# A nanobody against a DUF1376 protein

The binder covers a patch where a helical stretch, a short strand and nearby loops meet on the target, a DUF1376 domain-containing protein from Oxalobacteraceae. The structures and binding effects described here are computed estimates, and only experiments could confirm them.

Target sequence: MVATRKKKADIWMPLYVSDYLAATMHLSAEQHGAYLLLLMVAWKSEGRLPNDPVQLQAISRLNPVRWKANEAALKAFFFVTSEYWINNRLREELAKANRITEAKARSGRKGAAARWQIDGERMPN

Starting nanobody: QVQLQESGGGLVQAGGSLRLSCAASGSLDNVLFVGWYRQAPGKQREFVAISFQDKEKYAGSVKGRFTISRDNAKNTVYLQMNSLEPEDTAVYYCNVWTVRGRYWGQGTQVTVSA

Predicted structure:
Amino acid sequence: MVATRKKKADIWMPLYVSDYLAATMHLSAEQHGAYLLLLMVAWKSEGRLPNDPVQLQAISRLNPVRWKANEAALKAFFFVTSEYWINNRLREELAKANRITEAKARSGRKGAAARWQIDGERMPN
Amino acid sequence: QVQLQESGGGLVQAGGSLRLSCAASGSLDNVLFVGWYRQAPGKQREFVAISFQDKEKYAGSVKGRFTISRDNAKNTVYLQMNSLEPEDTAVYYCNVWTVRGRYWGQGTQVTVSA
Repeated sequence: MVATRKKKADIWMPLYVSDYLAATMHLSAEQHGAYLLLLMVAWKSEGRLPNDPVQLQAISRLNPVRWKANEAALKAFFFVTSEYWINNRLREELAKANRITEAKARSGRKGAAARWQIDGERMPN
Repeated sequence: QVQLQESGGGLVQAGGSLRLSCAASGSLDNVLFVGWYRQAPGKQREFVAISFQDKEKYAGSVKGRFTISRDNAKNTVYLQMNSLEPEDTAVYYCNVWTVRGRYWGQGTQVTVSA
């Protein structure tokens, strides 16, 4: 039996250590934990999270009291609409990851070298 | 694209039970959340129940009386409502969040008479 291959967004997420550390120097350990969980779920959902406090609490594993205390610090990393919290840097990284996957599928054997020239533009958040 | 259709609402006396169903037109395999929300006249829509990563969360006012579930083979989400109270009277909305977006049903009326 041949299993259907999962998308790379379901398996791994890039985290650029220097960019992350530079953008999050003000976060507490609790806020880092919450932010990481939010990022991982957004990675699986095209860079978007629901603008819904109860669903965001479930994702971040913060109870209502802790969510209220930390919401502003976490929200600052997102562009917020009536429906979604959107992380534009994460959407850019998703688009890059999808192009690499498509290029590998199209070329078969020779796509690896081109990938060395793809340098993610680093943006402090 | 996912379309959601709720059913199972109606009029019931206090203490009674109803089971709401939410049939999805597409597969629920890539669903991140399933949930139920409700809106009473003159009030804001409020959370009732969600299911995320095999964990369920309920509003305090319904905990122990309502149960969210789903049947992936039928692409259907359920809300079992027991020991209904007049304060449960509202339009109930199904909510699903997939990788492609959040989707809402049109709602089903639940009316609980004293």

Numbering runs sequentially along each chain, without an antibody scheme. Every substitution is in the nanobody, and each mutant is compared with the reference, the best design so far.

## CDR1 and CDR2 at the target's helix

What is I50V predicted to do to complex formation? It disfavours it. The binder's Ile50, in CDR2, packs on target Val54, and valine keeps that contact. The lost carbon may leave a looser fit, but the contacts alone do not explain the drop.

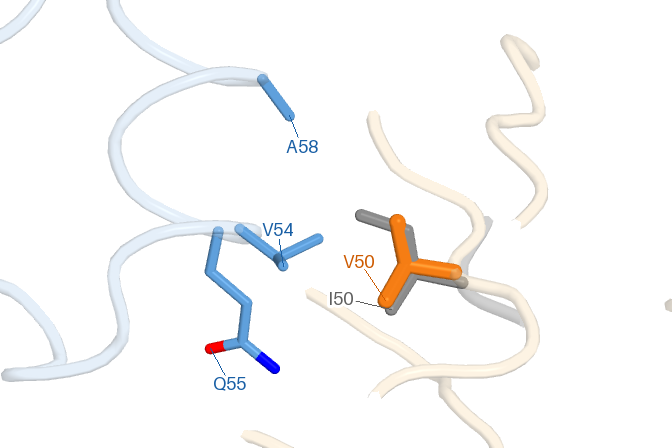
I50V beside target Val54, Gln55 and Ala58, with the old side chain gray, the new one orange and the target's residues blue. Dashes in these pictures mark polar contacts in a single prediction; the text follows the consensus of the predictions, so the two can differ.

Is the F33H mutant predicted to improve on the reference? No, it is a large step backward. The binder's Phe33, in CDR1, lies against target Gln55, Ala58 and Ile59, whereas histidine yields no reliable model of the complex. A polar ring probably suits this largely nonpolar spot poorly.

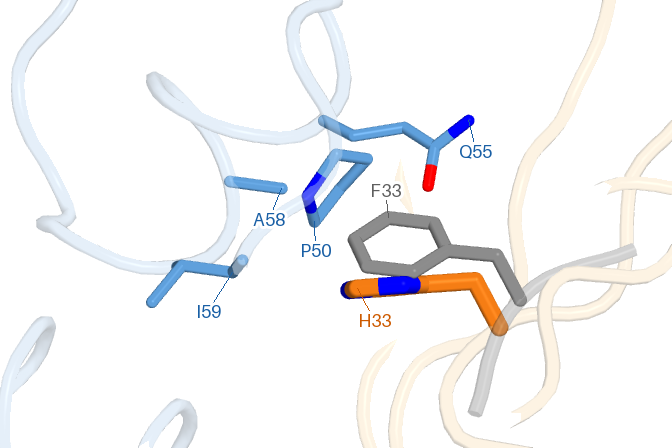
F33H with target Pro50, Gln55, Ala58 and Ile59.

What is the expected effect of I50N on binding? It is expected to diminish it sharply. Isoleucine rests on target Val54, and with asparagine the binder cannot be placed with confidence. An amide finds no hydrogen-bond partner in a valine side chain, so burying it there is probably costly.

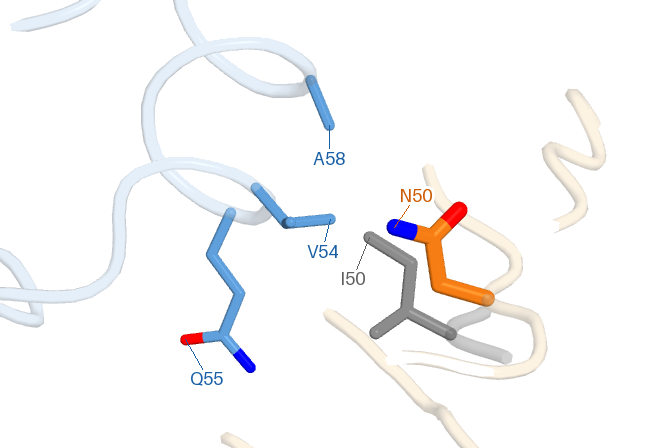
I50N with target Val54, Gln55 and Ala58.

Before F33D goes on the order sheet, does it hurt binding? Yes, predicted binding suffers badly. The phenyl ring's packing on the target helix gives way to an uncertain arrangement of the complex. Aspartate is short and charged, and likely pays heavily for shedding water beside target Ala58 and Ile59.

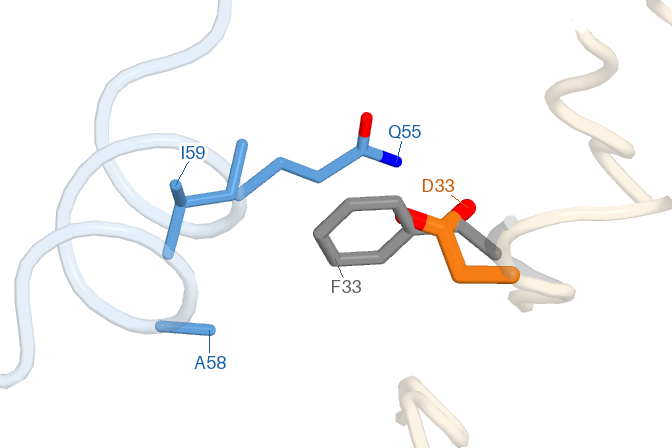
F33D, laid onto the earlier design's pose, with target Gln55, Ala58 and Ile59.

How does F33T bear on complex formation? It is predicted to disfavour it strongly. Threonine packs on target Gln55 and hydrogen-bonds to it, and the binder's Ile50 now touches that residue too. However, position 33 no longer reaches target Ala58 or Ile59, which suggests that a new hydrogen bond cannot replace the lost nonpolar cover.

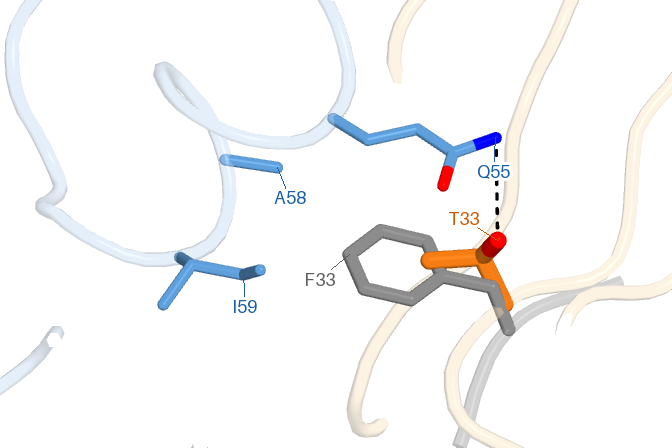
F33T with target Gln55, Ala58 and Ile59.

## Aromatic side chains of CDR3 and CDR2

Is W97F predicted to be an improvement on the reference? Yes, and this mutant becomes the reference. The binder's Trp97, in CDR3, packs on target Val41, Ser45, Arg48, Leu49 and Pro50. Phenylalanine gives up Val41 and Arg48, keeps the others and reaches target Tyr84, which the binder's Arg102 now also meets. The smaller ring may let CDR3 settle more comfortably against the target.

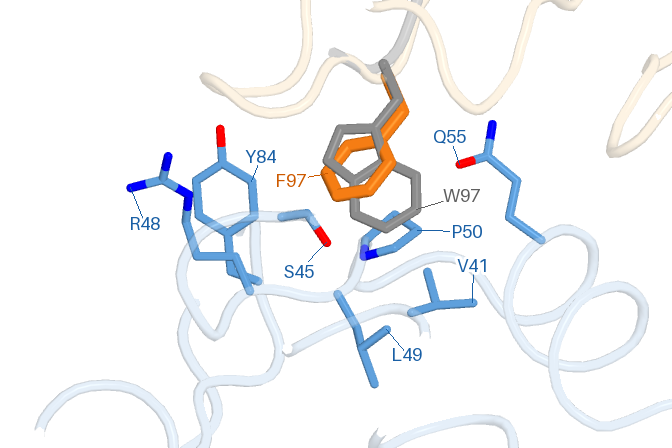
W97F with target Val41, Ser45, Arg48, Leu49, Pro50, Gln55 and Tyr84.

What should F52L do to binding? It is expected to diminish it. The binder's Phe52, in CDR2, covers target Ala58 and Ile59, while leucine reaches only Ala58. The binder's Phe33 also trades target Ala58 for Pro50, and its Phe97 loses target Tyr84. Leucine seems too small to cover this part of the helix and hold the surrounding packing in place.

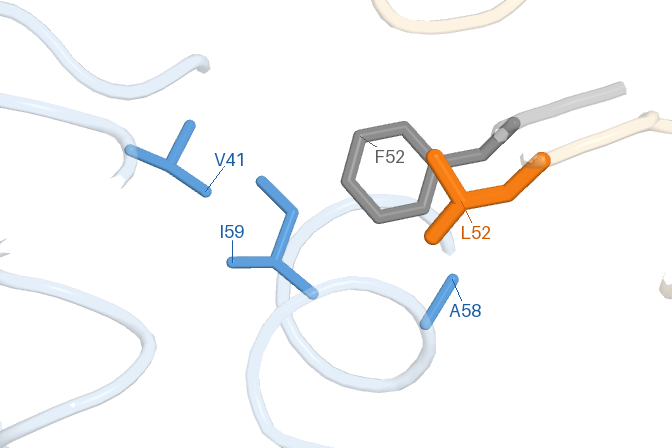
F52L with target Val41, Ala58 and Ile59.

## Along the CDR3 loop

Would ordering G101N mean giving up some binding? Yes, binding is predicted to suffer. Glycine and asparagine both merely graze target Arg48 and Tyr84. Elsewhere, the binder's Val99 gains packing on target Lys44, and its Arg102 hydrogen-bonds to the backbone of target Glu83 but stops packing on target Asp52. Glycine may permit a more favourable loop shape, though the contacts do not settle this.

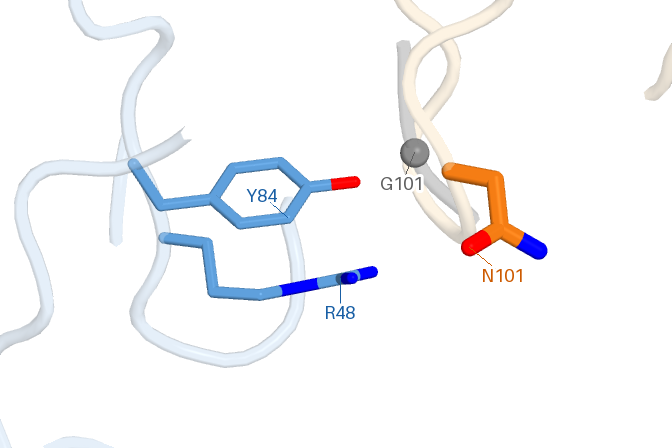
G101N with target Arg48 and Tyr84.

What outcome is predicted for complex formation with N95R? It is strongly disfavoured. The binder's Asn95 hydrogen-bonds to target Gln55, and arginine leaves no trustworthy bound arrangement. The long, charged side chain probably cannot fit where the compact amide sits.

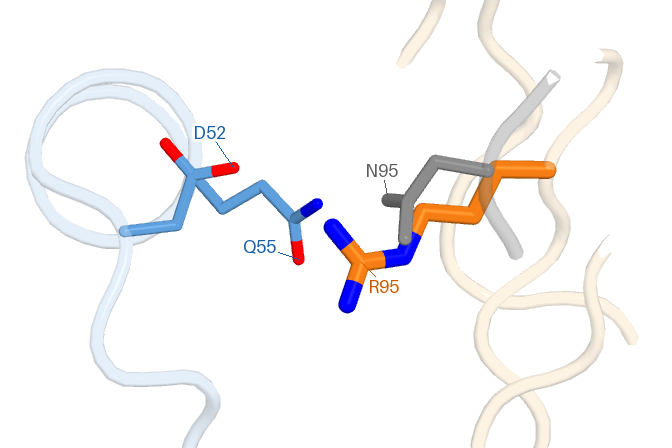
N95R with target Asp52 and Gln55.

Does the N95S mutant improve on the reference? No, it is a predicted step backward. Serine loses the hydrogen bond to target Gln55 and makes no lasting contact in its place, while the binder's Arg102 stops packing on target Pro50 and Tyr84. Serine is polar but apparently too short. Together with arginine, it suggests that length matters at this position.

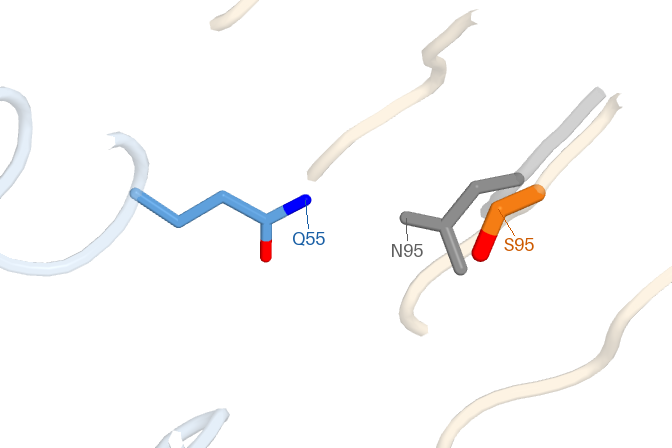
N95S with target Gln55.

In short, what is R100F expected to do to binding? It should have essentially no effect, and the reference keeps Arg100. Either residue forms a backbone hydrogen bond with target Arg48, which may explain why so different a side chain is tolerated. The binder's Arg102 gains a salt bridge with target Glu83, without a clear overall benefit.

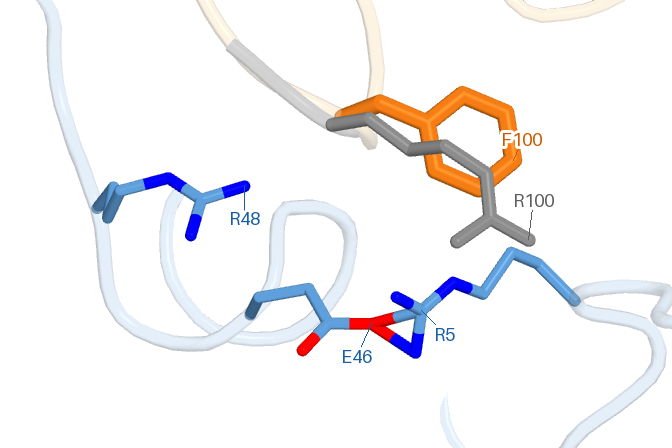
R100F with target Arg5, Glu46 and Arg48.

## Packing sites and the rim of the interface

Before F33M is ordered, does it hurt binding? No, it is predicted to help, and it joins W97F in the new reference. Methionine keeps phenylalanine's packing on target Gln55 and Ile59 but leaves Ala58. The binder's Arg102 gains a hydrogen bond to target Gln55, while its Phe97 loses target Tyr84. Given the results with histidine, aspartate and threonine, the position seems to need nonpolar reach more than a ring, and flexible methionine may adapt better to the helix.

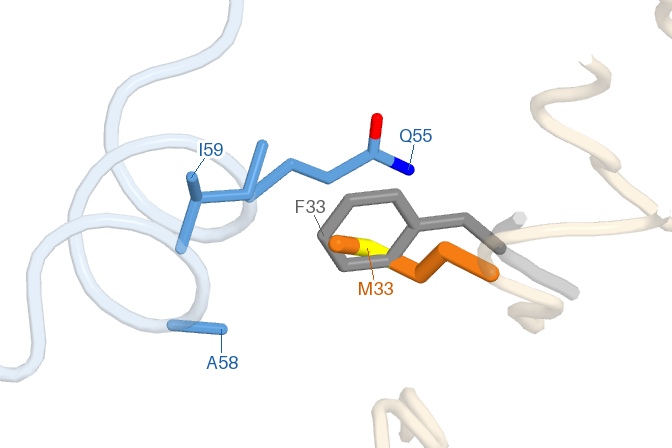
F33M with target Gln55, Ala58 and Ile59.

What does F97H mean for complex formation? It is predicted to disfavour it heavily. In the current reference, the binder's Phe97 packs on target Ser45 and Pro50. Histidine keeps only Pro50, and the binder's Arg102 loses its packing on target Asp52. A smaller, more polar ring probably fills the site poorly and is costlier to bury.

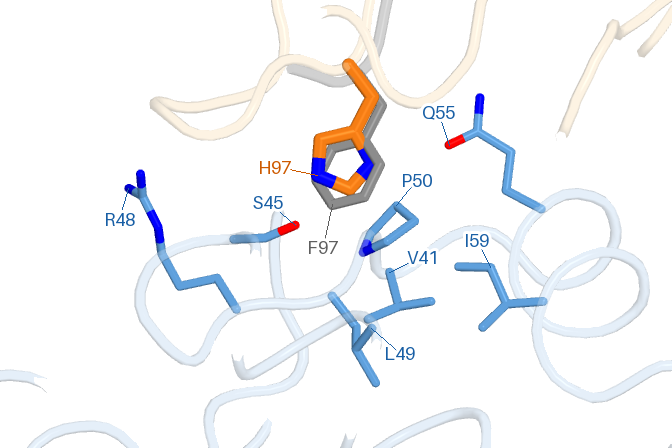
F97H with target Val41, Ser45, Arg48, Leu49, Pro50, Gln55 and Ile59.

Is Q53E predicted to beat the reference? No, the two are roughly equal, so the substitution is not kept. The binder's Gln53, in CDR2, only brushes target Arg61, whereas glutamate forms a salt bridge with it. Charge pairs at the edge of an interface compete with water, which may be why this one adds so little.

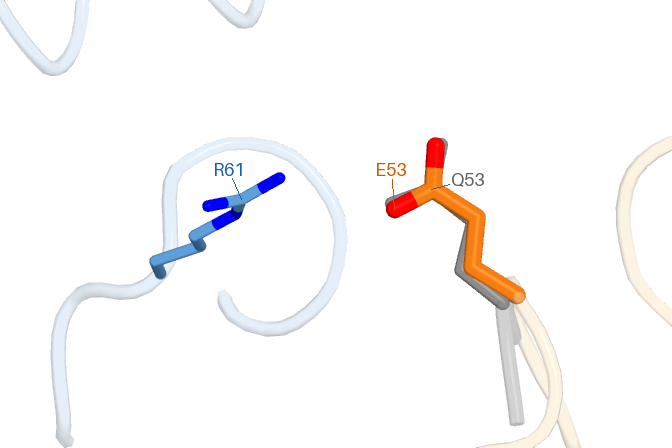
Q53E with target Arg61.

What effect on binding is expected from F97L? Binding is expected to weaken. Leucine holds on to target Pro50 but loses Ser45, and the binder's Arg102 no longer packs on target Tyr84. Leucine fares better than histidine, yet below phenylalanine, as tryptophan did. The pattern suggests a site that prefers a flat, nonpolar side chain of intermediate size.

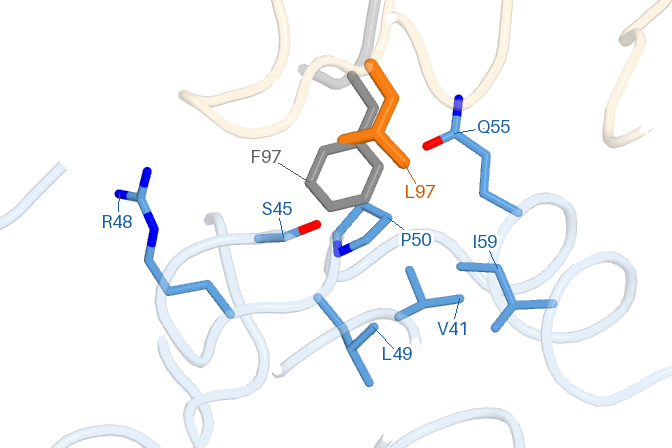
F97L with target Val41, Ser45, Arg48, Leu49, Pro50, Gln55 and Ile59.

If L32S goes on the order sheet, does binding suffer? Yes, it is predicted to. The binder's Leu32, in CDR1, lightly touches target Val41, Lys44 and Ser45. Serine keeps no stable contact, and the binder's Arg102 loses its packing on target Pro50. With so little direct contact, leucine may contribute partly by supporting the binder's own loops.

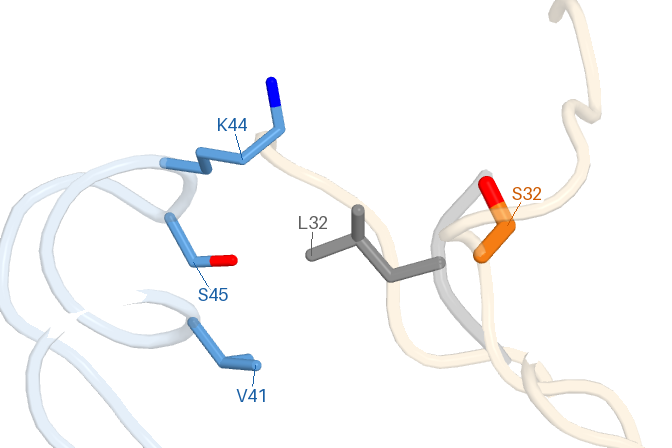
L32S with target Val41, Lys44 and Ser45.

How does N95R affect complex formation now that the reference carries Met33? It is again predicted to be strongly disfavoured. Asparagine still hydrogen-bonds to target Gln55, and arginine again gives no dependable model of the complex. The change at position 33 does not appear to make room for it.

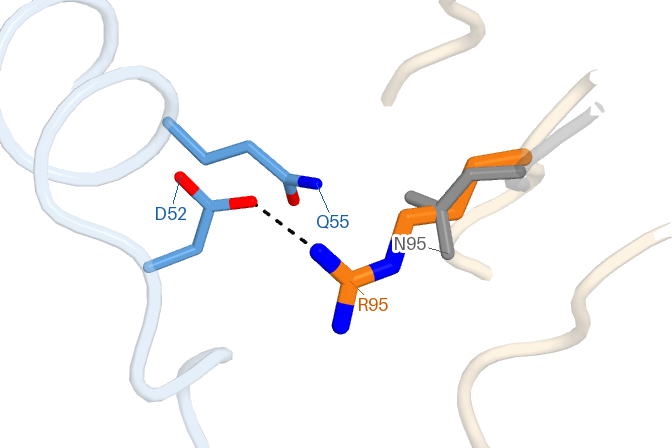
N95R in the Met33 background, with target Asp52 and Gln55.

## The resulting complex

The best design overall carries W97F and F33M. It is predicted to be far better than the starting nanobody, and its interface is modelled with confidence.

Final nanobody: QVQLQESGGGLVQAGGSLRLSCAASGSLDNVLMVGWYRQAPGKQREFVAISFQDKEKYAGSVKGRFTISRDNAKNTVYLQMNSLEPEDTAVYYCNVFTVRGRYWGQGTQVTVSA

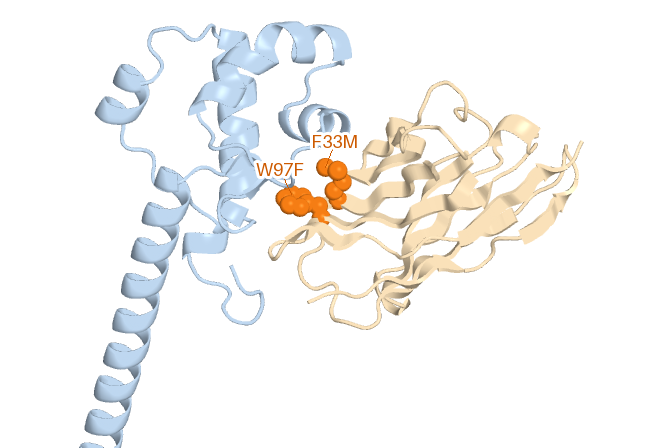
The whole final complex, with the target pale blue, the binder pale orange and the side chains changed by F33M and W97F as orange spheres.

## What this target wants from a binder

The predictions favour nonpolar cover over the target's helix. On the binder, that means methionine at 33 against target Gln55 and Ile59, isoleucine at 50 against target Val54, and phenylalanine at 52 against target Ala58 and Ile59. Beside target Ser45 and Pro50, phenylalanine is the best residue tried at binder position 97.

The polar contacts centre on target Asp52 and Gln55. The binder's Asn95 appears to have the length needed to hydrogen-bond to Gln55. Its Tyr37 hydrogen-bonds to both target residues, and its Arg102 forms a salt bridge with Asp52 and a hydrogen bond with Gln55, although no substitution tests either position.

The predictions also favour keeping the binder's Leu32 and Gly101, while its positions 53 and 100 tolerate the substitutions tried. They argue against polar or charged residues in place of the nonpolar ones at 33, 50 and 97, smaller side chains at 50 and 52, and arginine or serine at 95. A new hydrogen bond or salt bridge is not enough by itself to improve predicted binding, least of all when it costs nonpolar packing.